Mutating a minibinder against the WVELL protein

The target was the WVELL protein from Jeotgalibacillus, possibly a single domain of it.

Target sequence: MMDHQRDELIQLLRSKDTNISYEKAGMLIDLLKEDFEATYAKAGYEYQGQEMAQRVVEQWIQSYGGRIHEIAAMNERYAAILSGDDDVKQ

Starting binder: MSKKELEKKKRRKEIMLEILDKLEKELKKKKVSSKKEFNKVADEIEERYIKENPEFAEAIKAYLSFLRKMFVGDYKSDIKFLKELKKIAKSQ

Structure prediction before any mutation:
Amino acid sequence: MMDHQRDELIQLLRSKDTNISYEKAGMLIDLLKEDFEATYAKAGYEYQGQEMAQRVVEQWIQSYGGRIHEIAAMNERYAAILSGDDDVKQ
Amino acid sequence: MSKKELEKKKRRKEIMLEILDKLEKELKKKKVSSKKEFNKVADEIEERYIKENPEFAEAIKAYLSFLRKMFVGDYKSDIKFLKELKKIAKSQ
Repeated sequence: MMDHQRDELIQLLRSKDTNISYEKAGMLIDLLKEDFEATYAKAGYEYQGQEMAQRVVEQWIQSYGGRIHEIAAMNERYAAILSGDDDVKQ
Repeated sequence: MSKKELEKKKRRKEIMLEILDKLEKELKKKKVSSKKEFNKVADEIEERYIKENPEFAEAIKAYLSFLRKMFVGDYKSDIKFLKELKKIAKSQ
């Protein structure tokens, strides 16, 4: 079954920045969810599953989606995604 | 969950909300416009809250690490995102 929630986030991000590919948008969104889940749970606060992560990432895109270039300053992993289209080895 | 664990969880939530409130005030006051400037504000808040709440130092460090990862350093959009995070924190 296709992940409609992931696709919705990808399309939202691409509507805010038309220069990002579907694959890069997906990788960025996956990393945002992973970063949220890892750090939020580590802080000992209640984690409410994928719905919470979806809402957080959606609001992130609403707040920053038109400024994707600034995301590169946040995290080296995000910078690698946005700058390297064909970097499939990790 | 024991009464002690519940009280600790409640205190952690209060600290998280205080950090977000302080961050919002500092972003607005300083009109933070760069990631470097944001990280400087985050460092000051982290240091203060660890000093005031040493038993929660690891939780505070982790939470500020999350904030540094998610925020870009533009106070207008950062405050917009911060308000949503406050809603999420209050719902717990």

All structures and changes in binding described here were predicted, and none was measured.

The first variant, L20Q+F81I, was a poorer predicted binder than the starting design. On the binder's fourth helix, Ile81 met the same target residues as Phe81 had: Gln59, Trp60, Ser63 and Tyr64. Gln20, on the first helix, only grazed target Tyr45, while the binder's Arg12 lost its hold on that tyrosine. Either mutation could have been responsible.

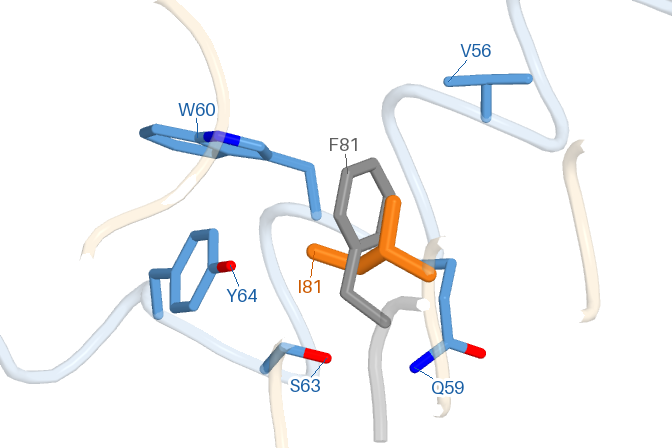
F81I near target Gln59, Trp60 and Tyr64, with the old side chain gray, the new one orange and target residues blue. Throughout, dashed lines are the polar contacts of just the one model drawn; the text counts only contacts that most of the models share.

M16K+K35E+F81I was predicted to bind far worse than the start. No reliable binding arrangement emerged, so there were no new contacts to read. Binder Met16 had rested against target Tyr40 and Tyr45, and Lys35 had brushed target Met74. Both variants containing F81I had fallen behind, but neither isolated it.

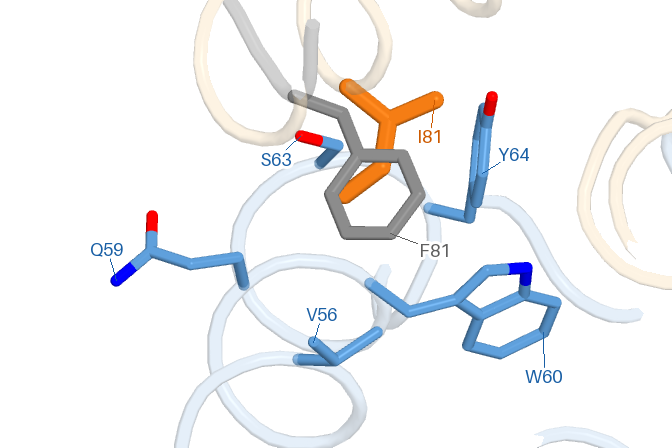
F81I among target Val56, Gln59, Trp60, Ser63 and Tyr64.

F71Y, in a binder loop, was predicted to be deleterious. Either ring made only glancing contact with target Tyr64. Farther away, binder Arg12 and Gln92 lost hydrogen bonds to target Tyr45 and Tyr40, although the local contacts did not show why.

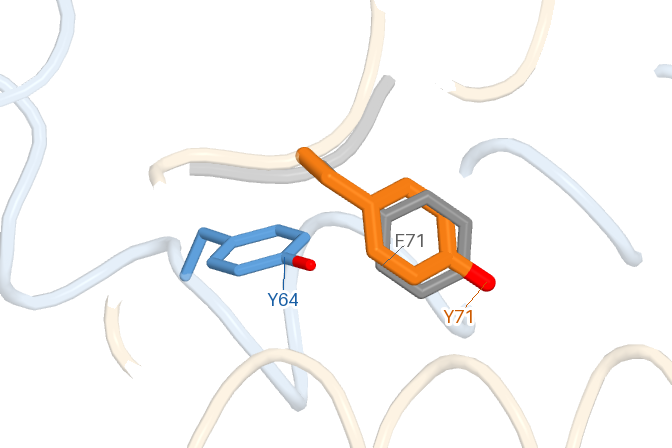
F71Y beside target Tyr64.

D74E+F81L was predicted to bind worse. In the binder's loop, Glu74 preserved the salt bridge to target Arg67 but lost the aspartate's packing against it, and Leu81 no longer reached target Ser63. A flat ring may suit position 81 better than a branched side chain, though again another mutation was present.

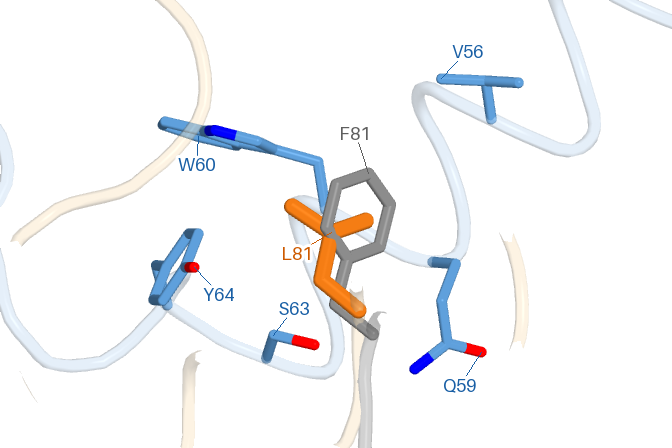
F81L near target Gln59, Trp60, Ser63 and Tyr64.

With F66L+R68Q, on the binder's third helix, predicted binding hardly moved. Leu66 covered target Phe36 and Thr39 as the phenylalanine had, and also touched Asp35. Neither residue at binder position 68 held a steady contact.

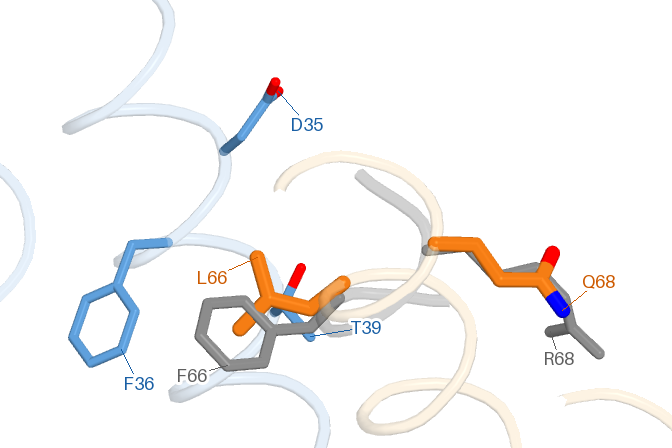
F66L+R68Q with target Asp35, Phe36 and Thr39.

A59T was predicted to be neutral. The binder's Ala59, also on the third helix, had leaned on target Ala43, and threonine gave up that contact at no evident cost. The starting design remained the running best.

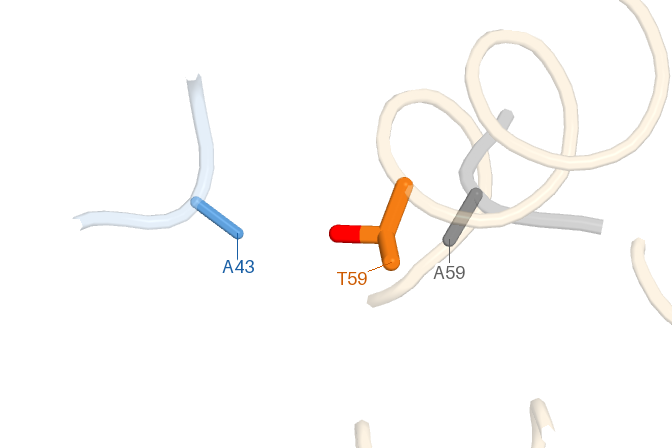
A59T beside target Ala43.

K9R+Y63I+F66W was a better predicted binder and became the running best. On the binder, Arg9 maintained the lysine's salt bridge to target Glu46, while Ile63 touched target Tyr45 more lightly than the tyrosine had. Trp66 retained target Phe36 and Thr39 and extended to Asp35 and Val56. Its larger ring plausibly filled the space between two target helices, but the gain belonged to the three mutations together.

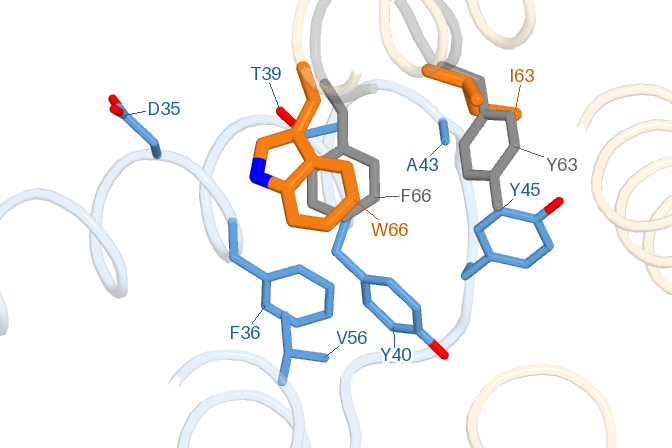
F66W and Y63I with target Asp35, Phe36, Thr39, Tyr45 and Val56.

Added to that design, V72P+E84Q was predicted to be beneficial, and both mutations were carried forward. In the binder's loop, Pro72 kept the valine's contacts with target Tyr64 and Ile71 and also reached Met74. Proline restricts the backbone, so it may have steadied the loop against this largely nonpolar patch. Binder Gln84 lay against target Gln59 just as the glutamate had, now without a charge. The two effects could not be separated.

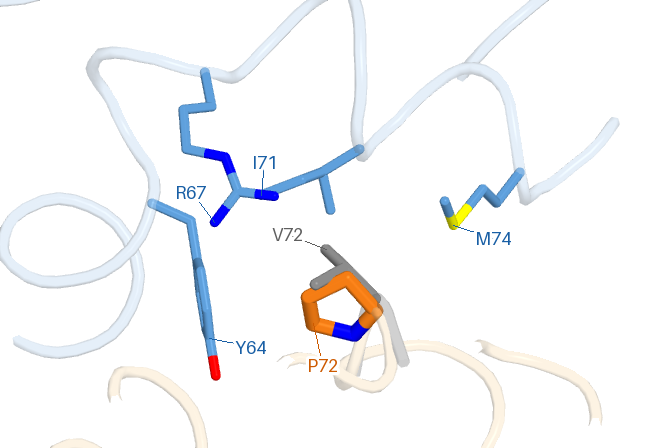
V72P near target Tyr64, Arg67, Ile71 and Met74.

F71L+D78H was predicted to bind worse than this new running best. Binder Leu71 settled onto target Tyr64, and His78 added packing there while keeping the aspartate's hydrogen bond. However, binder Met70 lost contact with target Leu32. Crowding around the tyrosine may have disturbed a more valuable contact nearby.

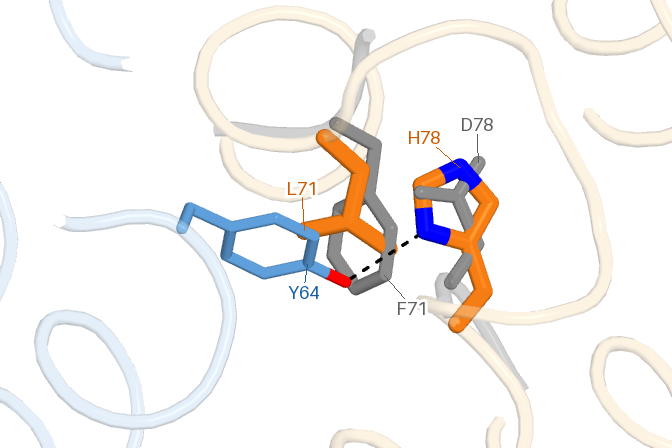
D78H and F71L around target Tyr64.

A89I left predicted binding about where it was. Near the end of the binder's fourth helix, isoleucine packed against target Met52, which alanine had scarcely reached, yet the extra nonpolar contact brought no clear benefit.

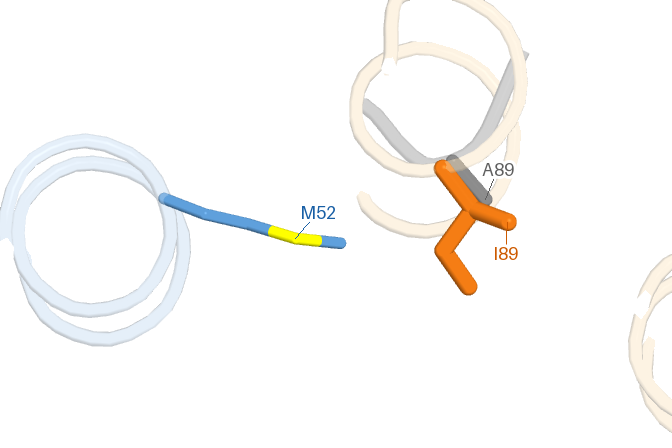
A89I beside target Met52.

D21E was also predicted to be neutral. Neither acid made steady contact with the target from this position on the binder's first helix.

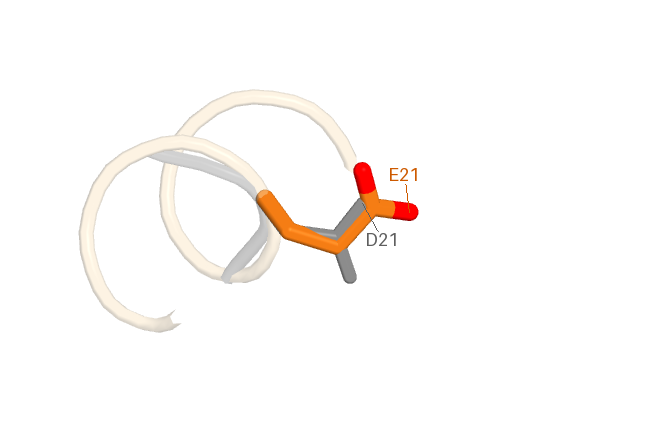
D21E, with no target residue close enough to be drawn.

M16E was predicted to bind about as well as the running best. Binder Met16 had rested on target Tyr45, whereas glutamate packed against target Tyr40 and formed a hydrogen bond with it. The polar contact apparently made up for the nonpolar one.

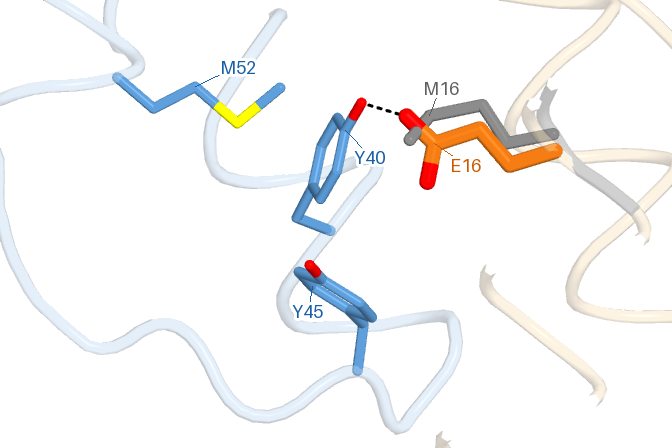
M16E near target Tyr40, Tyr45 and Met52.

K69R gave a better predicted binder and was carried forward. On the binder's third helix, Lys69 had sat near the like charge of target Arg77. Arginine formed a salt bridge with target Asp35 and a hydrogen bond with Thr39, and as a lone mutation it could take the credit. Lysine had reached Asp35 in some earlier variants without a gain, so the advantage probably lay in arginine's broad guanidinium group engaging both partners at once.

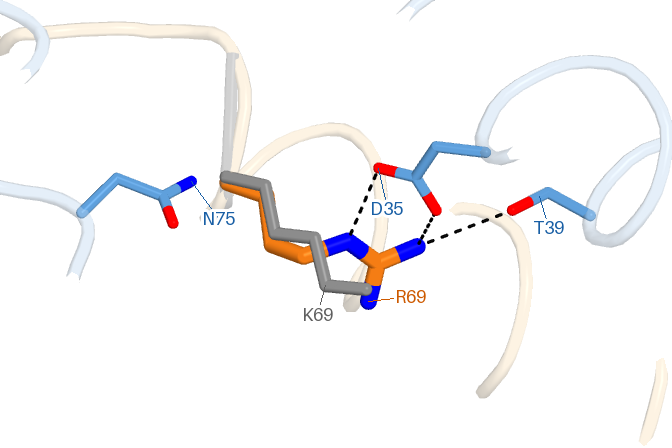
K69R with target Asp35, Thr39 and Asn75.

R9K+Q84L was predicted to be deleterious relative to the Arg69 design. Binder Lys9 still paired with target Glu46, and Leu84 still lay against target Gln59, so these contacts did not explain the decline. Elsewhere, the binder's Ala62 lost contact with target Ala43, and its Ser91 lost a hydrogen bond to target Arg55.

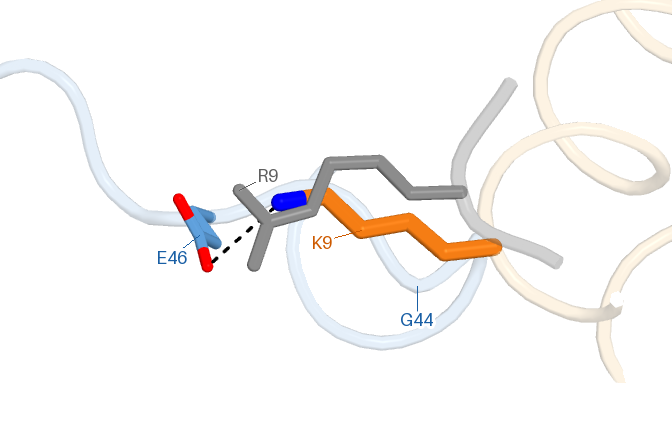
R9K near target Gly44 and Glu46.

M70K+F71W+Q92V was a far poorer predicted binder. The binder's Met70 had nestled among target Leu32, Trp60 and Tyr78. Lysine occupied the same site, forming a salt bridge with target Asp35 and a hydrogen bond with Tyr78, but the backbone hydrogen bond to Trp60 disappeared. Binder Trp71 only skimmed target Met74, while terminal Val92 kept target Met52 and added Gln48. Placing a charge in a hydrophobic pocket was a likely cost, though it was not tested alone.

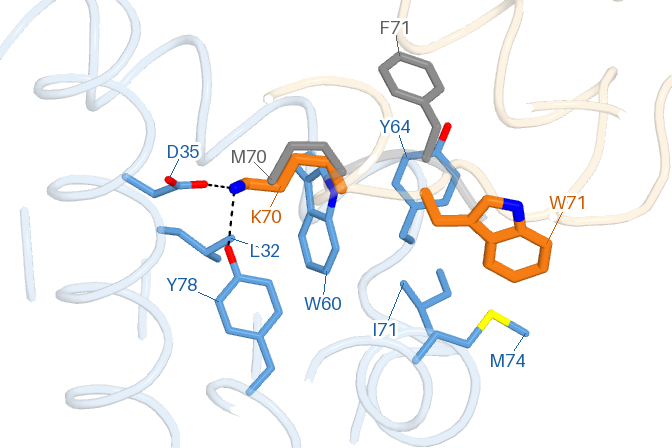
M70K and F71W near target Leu32, Asp35, Trp60, Met74 and Tyr78.

S91E made little difference to predicted binding. At the end of the binder's fourth helix, a hydrogen bond to target Arg55 became a salt bridge. Water competes for charges at the edge of an interface, which may be why the exchange gained nothing clear.

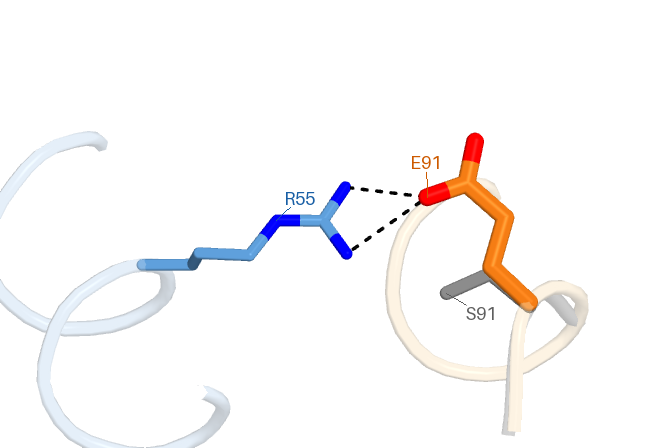
S91E beside target Arg55.

V41A was predicted to be neutral. This position on the binder's second helix had no steady target contact with either side chain.

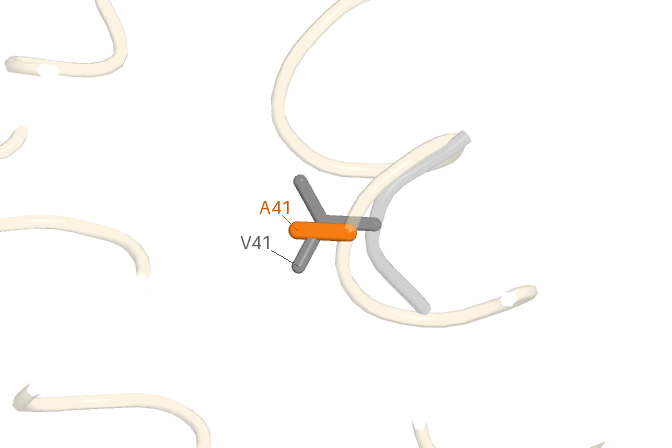
V41A, with no target residue near enough to be shown.

A59T, now made in the Arg69 design, again left predicted binding essentially unchanged. This time binder Thr59 kept the contact with target Ala43, formed a hydrogen bond to its backbone and reached Tyr45. The binder's Arg12 lost its own hydrogen bond to that backbone, so one donor may simply have replaced another.

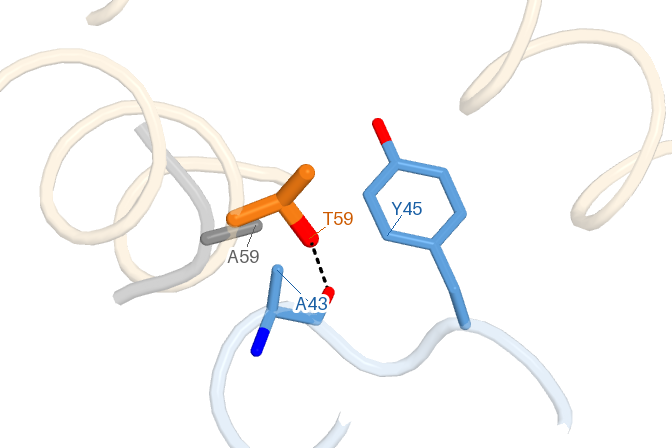
A59T with target Ala43 and Tyr45.

K13S+D74N was predicted to bind about the same as the running best. At binder position 13, serine and lysine alike only brushed target Tyr45. Binder Asn74 gave up the salt bridge to target Arg67, suggesting that this charge pair was dispensable here.

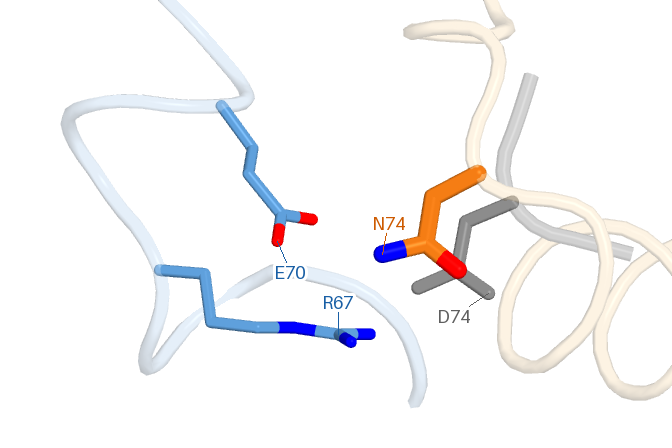
D74N near target Arg67 and Glu70.

The best design overall therefore carried K9R+Y63I+F66W+K69R+V72P+E84Q. It was predicted to bind far better than the start, with a confidently modelled interface.

Final binder: MSKKELEKRKRRKEIMLEILDKLEKELKKKKVSSKKEFNKVADEIEERYIKENPEFAEAIKAILSWLRRMFPGDYKSDIKFLKQLKKIAKSQ

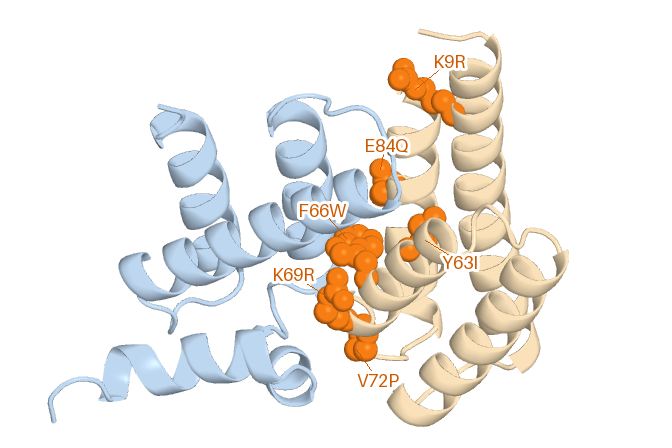
The whole final complex, with the target pale blue, the binder pale orange and the side chains that differ from the start as orange spheres.

For this target, the predictions favored a nonpolar core with well-placed polar partners around it. The binder's Trp66 spanned target Phe36, Thr39 and Val56, its Met70 sat among target Leu32, Trp60 and Tyr78, and its Phe81 covered target Gln59, Trp60 and Tyr64. Binder Pro72 lay against target Tyr64 and Ile71, while Leu85 and Ile88, never varied, extended the packing toward target Val56 and Met52. The clearest single preference was for arginine at binder position 69, engaging target Asp35 and Thr39. On the flank, binder Arg9 paired with target Glu46, and Arg12 held the target backbone at Ala43 and Tyr45.

The predictions argued against tyrosine at binder position 71. More tentatively, since these came with other mutations, they disfavored a charge at 70, branched side chains at 81, leucine at 84 and crowding around target Tyr64. Extra contacts from binder positions 59, 89 and 91 offered no clear predicted gain.